Engineer: A loop tryptophan stands out on this target, a DUF1802 family protein, with several side chains of our helical minibinder gathered around it.

The target is MVFPPLDRALKEWPAAIAALANGDSILLLRKGGIQEPQGQFWPATTAVWLLPSIEHQQPEALRVPAEAIAHEVPEQLELSVWAEISQAIPLPAHFPLTDLSASTVWTTAFLEQRRHWKPEQPLWLLVLRTYRVPESRSLAWQASYRGCRSWITLAEPLSRQDSEPVLSDRAFADQWQAIAEILQRGGLTLDGLPTAAHAAD

The starting binder is NSYMEELKAILKEAVALIKKGDEASVKEGIEIMDDYSDFVFMSKNKELKDAAQDFYSKYHKGIDQEALDRLEAVLNQ

Predicted starting complex, target first:
Amino acid sequence: MVFPPLDRALKEWPAAIAALANGDSILLLRKGGIQEPQGQFWPATTAVWLLPSIEHQQPEALRVPAEAIAHEVPEQLELSVWAEISQAIPLPAHFPLTDLSASTVWTTAFLEQRRHWKPEQPLWLLVLRTYRVPESRSLAWQASYRGCRSWITLAEPLSRQDSEPVLSDRAFADQWQAIAEILQRGGLTLDGLPTAAHAAD
Amino acid sequence: NSYMEELKAILKEAVALIKKGDEASVKEGIEIMDDYSDFVFMSKNKELKDAAQDFYSKYHKGIDQEALDRLEAVLNQ
Repeated sequence: MVFPPLDRALKEWPAAIAALANGDSILLLRKGGIQEPQGQFWPATTAVWLLPSIEHQQPEALRVPAEAIAHEVPEQLELSVWAEISQAIPLPAHFPLTDLSASTVWTTAFLEQRRHWKPEQPLWLLVLRTYRVPESRSLAWQASYRGCRSWITLAEPLSRQDSEPVLSDRAFADQWQAIAEILQRGGLTLDGLPTAAHAAD
Repeated sequence: NSYMEELKAILKEAVALIKKGDEASVKEGIEIMDDYSDFVFMSKNKELKDAAQDFYSKYHKGIDQEALDRLEAVLNQ
């Protein structure tokens, strides 16, 4: 498959990126905005480079061993992992987070804190199809990449040539099915959501 | 630090846009507030977090002028 160059990036803690890059997780749980009170079409972008950032990292928020927590990122930024956002699912306000937390690097307590931030807005479940490029792309330094924004536009698009999915179509579909079962147990209606066959596309 | 001063400057601009009151300015100001909310959440500035949280939590009922004024006051400290 040929992927066009990509100029969007999402900043995340290194442990979250590692879990996506290793195929240990296909999820991010993030708070959305208030500009779309009807809950539609957030996030606007469908694909992002995953940019490691330790800004405001809270080691106690992570379910990984202490030695796996990065305390610095390279001064010269290199990008080798990107993801398609295959779904963005707004969670009901009281949706049980324990089983979702177990499918991510974050503790339930941290996800509850994130949910209580702007409580009138849903916590969003982002389902990611993660890809790796064989050679990292160097990112020219820009002040905006180190600023306060998680969702950024790169100064220039970076090539996604020779990208390979981190998970096979079957392995991705199996992880998605496990997540879909968690969502259904929590009371979500999944009509119109992608099936395992759709995720394989 | 320079990140906190940058954040405050950006949020002051957003508040000013919201206070203009016309639909386009308010929309732009709210987009800025949303774009930077995650960084506010993760910051250690409790006063800013509390004022912003109050503003965000009340927005769906229309702009709460008292919440907006309190946020502006914190940003100007």

Analyst: That is target Trp117. Every structure and outcome here comes from a computational prediction, with no assay behind it.

Engineer: Binder Phe39, on helix 2, rests against target His56 and Cys148. What does Phe39Ser do?

Analyst: Expected affinity is about the same, so the start remains the running best. Serine gives up His56 but hydrogen-bonds to the Cys148 backbone, perhaps an even trade.

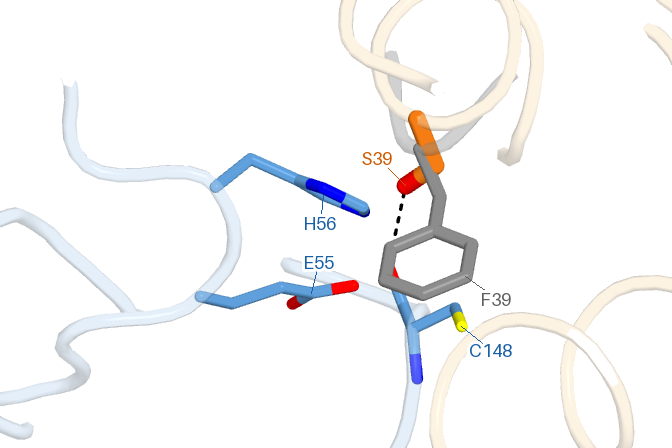
Phe39Ser near target Glu55, His56 and Cys148, with the old side chain gray, the new one orange and target residues blue. These views use one predicted model apiece and draw its polar contacts as dashes; the text goes by what most predictions agree on, which may be fewer bonds.

Engineer: And His60Tyr, in a binder loop touching target Glu120?

Analyst: No real change in affinity is expected, and histidine stays. Tyrosine also reaches target Pro37, apparently to little benefit.

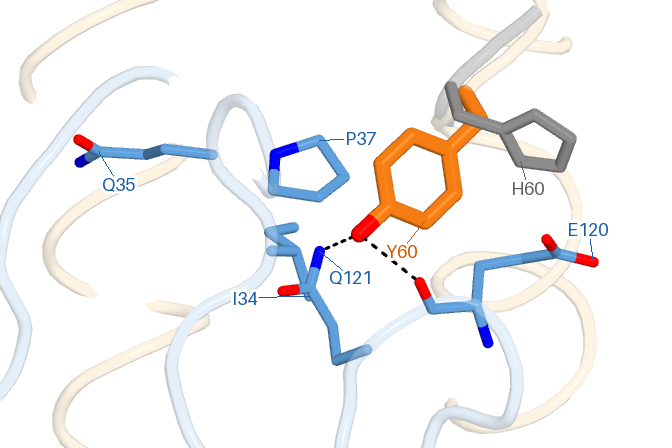
His60Tyr with target Pro37 and Glu120.

Engineer: On helix 3, binder Gln53 lies against target Trp117 and hydrogen-bonds to the His116 and Lys118 backbone. What about Gln53Asn?

Analyst: This is expected to enhance affinity and becomes the running best. Asparagine keeps the Trp117 contact and Lys118 bond, while binder Asp38 gains a hydrogen bond to target Ser150. The shorter amide may let the binder settle more comfortably.

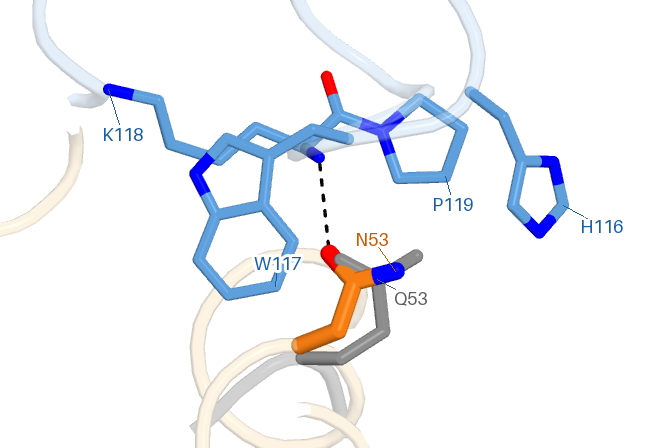
Gln53Asn beside target His116, Trp117 and Lys118.

Engineer: Binder Asp38 also forms salt bridges with target Arg30 and Arg114. Suppose Asp38Glu comes with the reversal Asn53Gln?

Analyst: The pair is expected to reduce affinity. Glutamine regains its earlier bonds, but Glu38 holds only Arg114. The reversal alone could explain the decline, leaving the longer acid's effect uncertain.

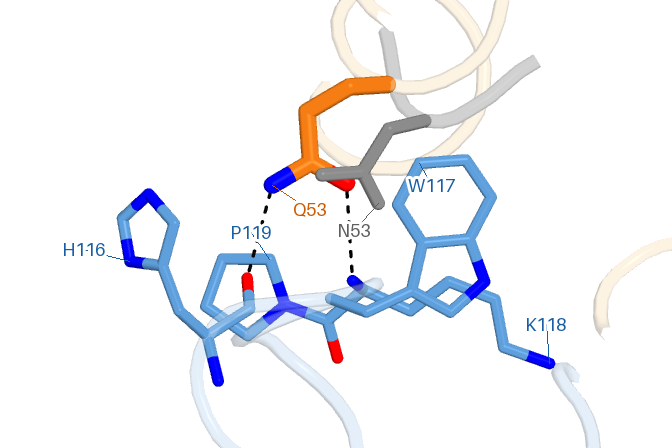
Asn53Gln beside target His116, Trp117 and Lys118.

Engineer: What if Asn53His replaces that amide against target Trp117 and Lys118?

Analyst: Expected affinity falls sharply, and no reliable bound arrangement emerges. A rigid ring may not fit where either amide can bond to the target backbone.

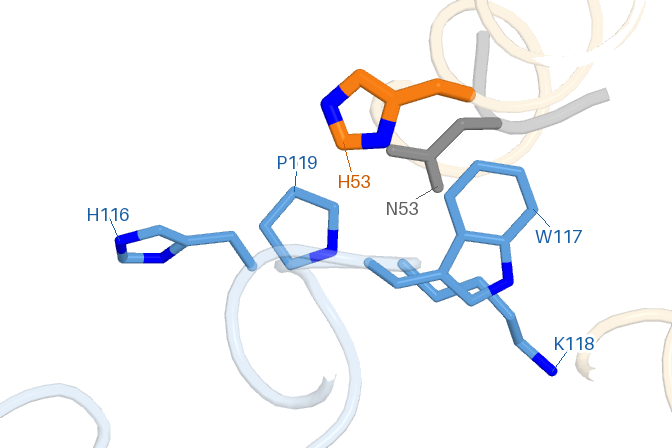
Asn53His with target His116 through Pro119.

Engineer: Binder Phe39 now touches target Glu55, His56 and Cys148 through Ser150, while binder Phe41 meets target Phe110, Gln113, Arg114 and Trp117. How does Phe39Met with Phe41Val fare?

Analyst: It is expected to reduce affinity greatly. The binder shifts, with Met39 keeping only His56 and Val41 only Gln113 and Trp117. Since position 39 tolerates serine, losing the ring at 41 is the likelier cause, though neither substitution is isolated.

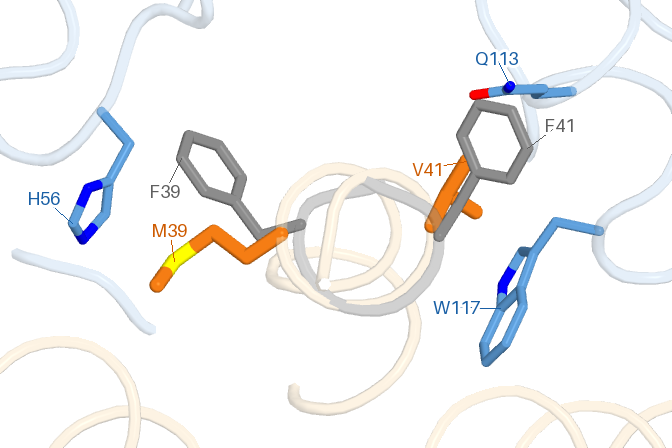
Phe39Met and Phe41Val near target His56, Gln113 and Trp117, with the old binder overlaid on the new pose.

Engineer: Binder Asp35 forms a salt bridge with target Arg149. What follows from Asp35Tyr?

Analyst: A large reduction in affinity is expected, and the binder's placement becomes uncertain. Neutral, bulky tyrosine probably cannot replace that charge pairing.

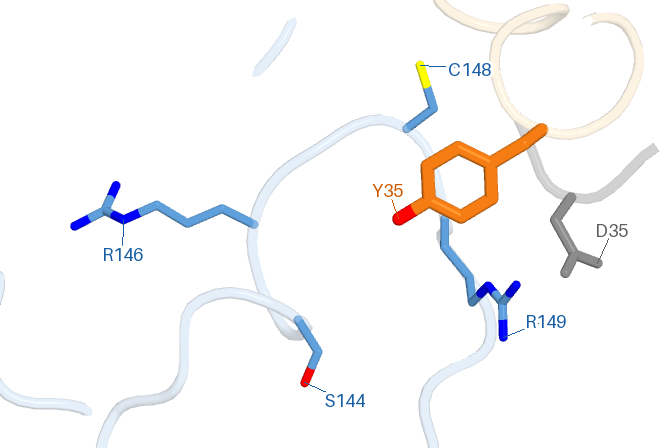
Asp35Tyr near target Arg146, Cys148 and Arg149.

Engineer: Binder Tyr3 contacts target Glu55, His56 and Cys148. What about Tyr3Thr plus Asn53Asp, at the amide bonded to target Lys118?

Analyst: Together they are expected to reduce affinity severely, with no dependable complex predicted. Threonine has less reach, and aspartate lacks the amide's hydrogen-bond donor, so either could be responsible.

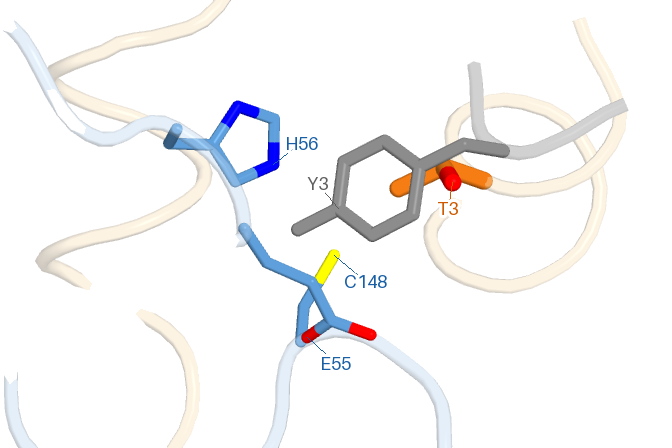
Tyr3Thr with target Glu55, His56 and Cys148.

Engineer: Binder Ser37 hydrogen-bonds to target Lys118 and, through its backbone, to Trp117. How does Ser37Asp compare?

Analyst: It is expected to reduce affinity substantially. Aspartate makes a salt bridge with Lys118, but the Trp117 bond goes, as do contacts from binder Tyr3, Leu7 and Ile30. A small hydroxyl seems to fit this loop better than a complementary charge.

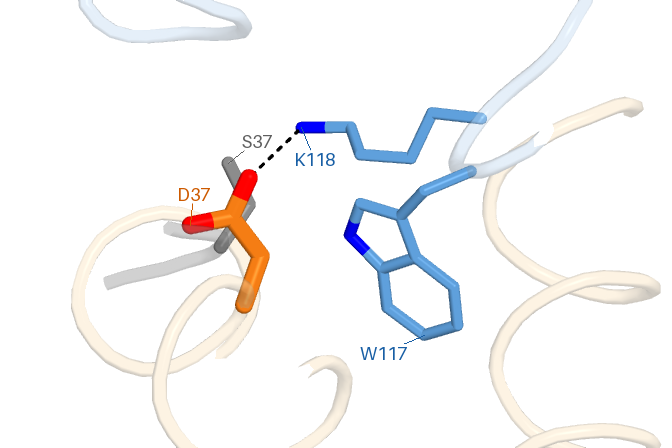
Ser37Asp beside target Trp117 and Lys118.

Engineer: Take Phe41Leu, at the ring amid target Phe110, Gln113, Arg114 and Trp117. What happens?

Analyst: Reduced affinity is expected. Like valine, leucine misses Phe110 and Arg114, suggesting that it takes a broad aromatic face to span this patch.

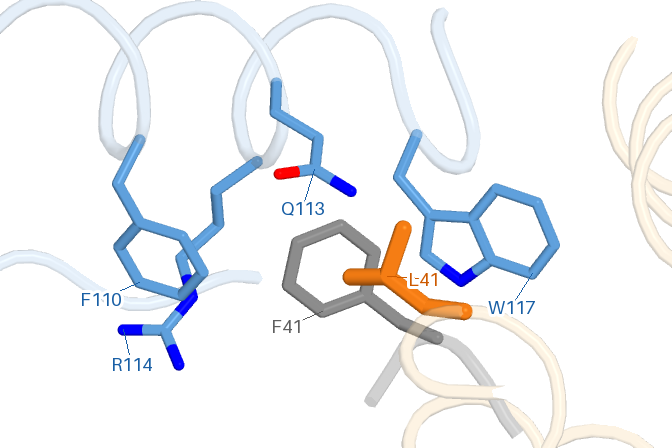
Phe41Leu among target Phe110, Gln113, Arg114 and Trp117.

Engineer: Binder Lys49 and Ala52 only graze target Trp117. What of Lys49Arg with Ala52Phe?

Analyst: That candidate is expected to reduce affinity heavily, and its docking is unresolved. Added bulk might crowd the tryptophan, but the two effects cannot be separated.

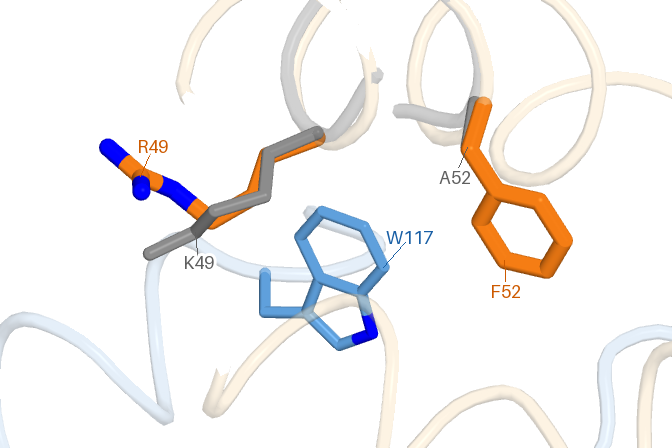
Lys49Arg and Ala52Phe near target Trp117, with the candidate overlaid on the earlier pose.

Engineer: Binder Ile30 touches target Ile34 and Gln35. Binder Asp34 sits against target Gly33 and Ile34, bonding to the latter's backbone. And Ile30Val with Asp34Ser?

Analyst: Expected affinity drops steeply, without a trustworthy binding geometry. Shortening both side chains may leave that target loop unsupported, though either could dominate.

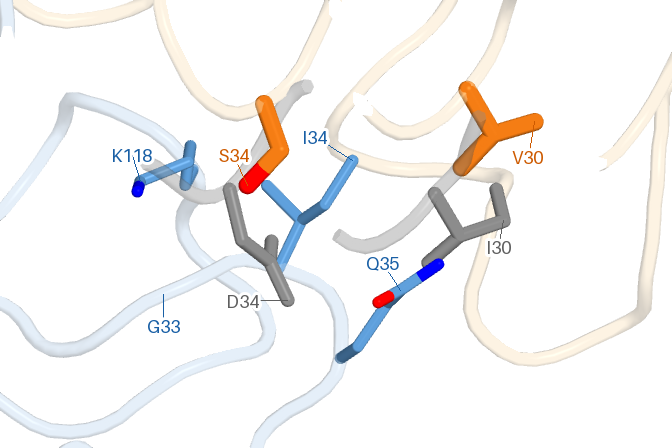
Asp34Ser and Ile30Val with target Gly33, Ile34 and Gln35.

Engineer: Binder Met42 lies against target Trp13 and His56, its backbone bonded to Gln58. What if Met42Glu accompanies Phe39Ser, at the ring beside target His56 and Cys148?

Analyst: The combination is expected to enhance affinity greatly, and both join Asn53 in the running best. Glu42 keeps methionine's contacts, adding a hydrogen bond to Trp13 and a salt bridge to target Arg114, which binder Asp38 relinquishes. Ser39 again bonds to the Cys148 backbone. Serine alone changes little in the starting binder, so glutamate's polar pairing probably drives the gain, although the two may cooperate.

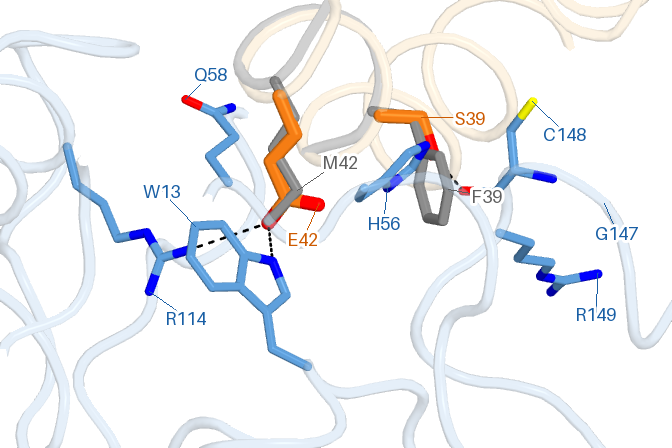
Phe39Ser and Met42Glu with target Trp13, His56, Gln58, Arg114 and Cys148.

Engineer: How about Lys49Leu, where the binder's lysine brushes target Trp117?

Analyst: It is expected to reduce affinity markedly. Leucine touches Trp117 just as lightly, so local contacts don't explain the result. Farther off, binder Asp38 loses its bond to target Ser150, and binder Glu42 its packing against target Trp13.

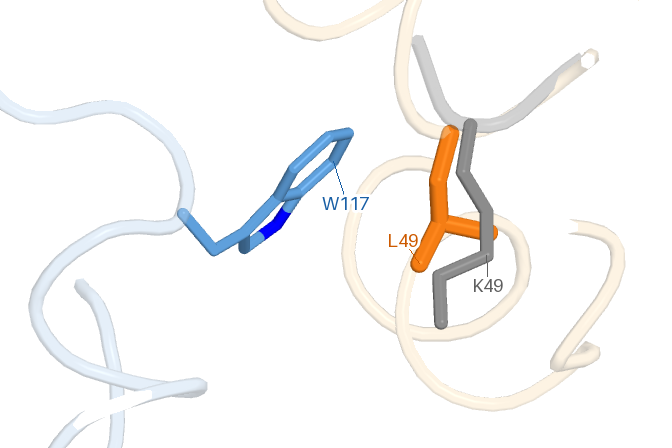
Lys49Leu near target Trp117.

Engineer: Binder Glu42 engages target Trp13, His56, Gln58 and Arg114. What does Glu42Phe do?

Analyst: Much lower affinity is expected. The ring rests against target Trp13, Phe110 and Arg114, but the hydrogen bonds and salt bridge vanish. Taken with methionine, this suggests that hydrophobic contact is worth less here than polar pairing.

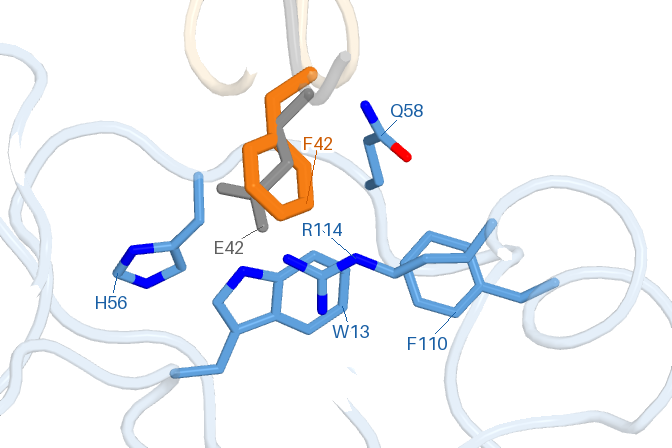
Glu42Phe among target Trp13, Phe110 and Arg114.

Engineer: Binder Tyr56 nestles against target Ile34, Trp117 and Lys118. What comes of Tyr56Glu?

Analyst: The substitution is expected to reduce affinity sharply, and no convincing complex forms. Even with a lysine nearby, an acid probably cannot replace a ring spanning two target loops.

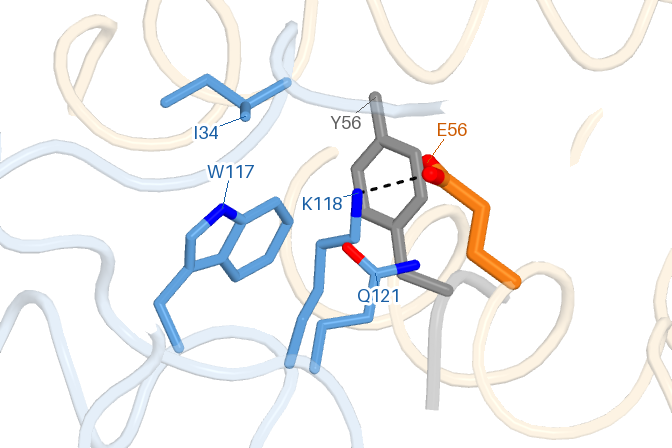
Tyr56Glu with target Ile34, Trp117 and Lys118.

Engineer: Neither binder Val26, on helix 2, nor Lys44, in a loop, touches the target consistently. What about Val26Ile with Lys44Tyr?

Analyst: Enhanced affinity is expected, making this the running best. Tyr44 lies against target Gln58 and Glu60 and hydrogen-bonds to the latter, while Ile26 still has no lasting contact. Tyrosine plausibly extends the interface, though isoleucine could help within the binder.

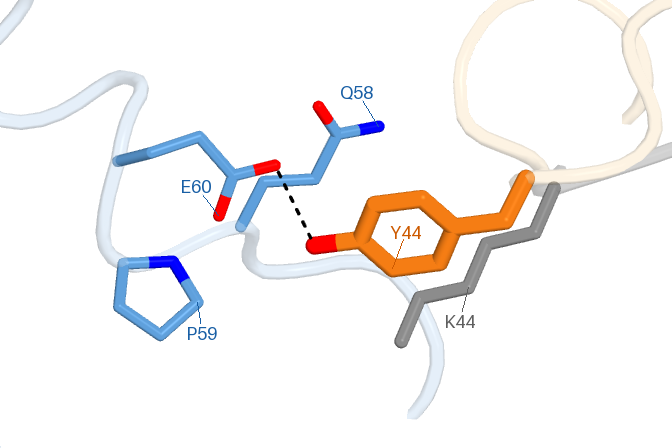
Lys44Tyr beside target Gln58, Pro59 and Glu60.

Engineer: Which candidate is best overall?

Analyst: The one carrying Val26Ile, Phe39Ser, Met42Glu, Lys44Tyr and Gln53Asn. Together these are expected to enhance affinity greatly over the start, and the interface is predicted with confidence.

Its sequence is NSYMEELKAILKEAVALIKKGDEASIKEGIEIMDDYSDSVFESYNKELKDAANDFYSKYHKGIDQEALDRLEAVLNQ

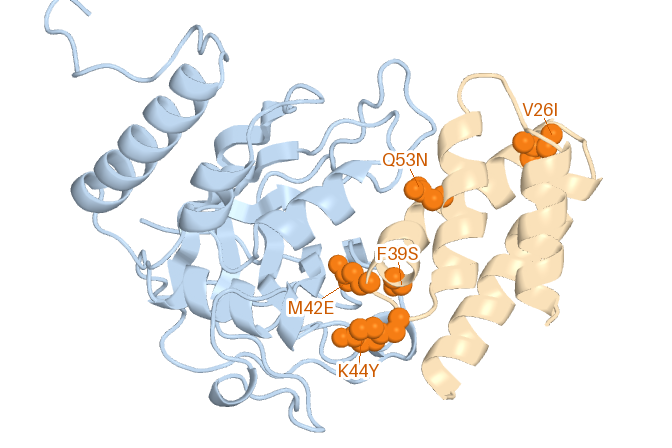
The whole final complex, with the target pale blue, the binder pale orange and side chains that differ from the start as orange spheres.

Engineer: So what does this target want from a binder?

Analyst: Around target Trp117, the predictions favor aromatic rings at binder positions 41 and 56, a small hydroxyl at 37 and a short amide at 53. They favor acids at binder 35, 38 and 42, facing target Arg149, Arg30 and Arg114 respectively, while serine suffices at 39. On evidence from paired substitutions only, they also favor keeping binder Tyr3, Ile30 and Asp34, and adding tyrosine at 44.

They disfavor smaller aliphatic side chains at binder 41, rings replacing the acids at 35 or 42, histidine at 53, and the changes tried at Lys49 and Ala52. Acids are also disfavored at 37 and 56, despite nearby target Lys118: negative charge appears to help only where it preserves the packing and backbone hydrogen bonds around it.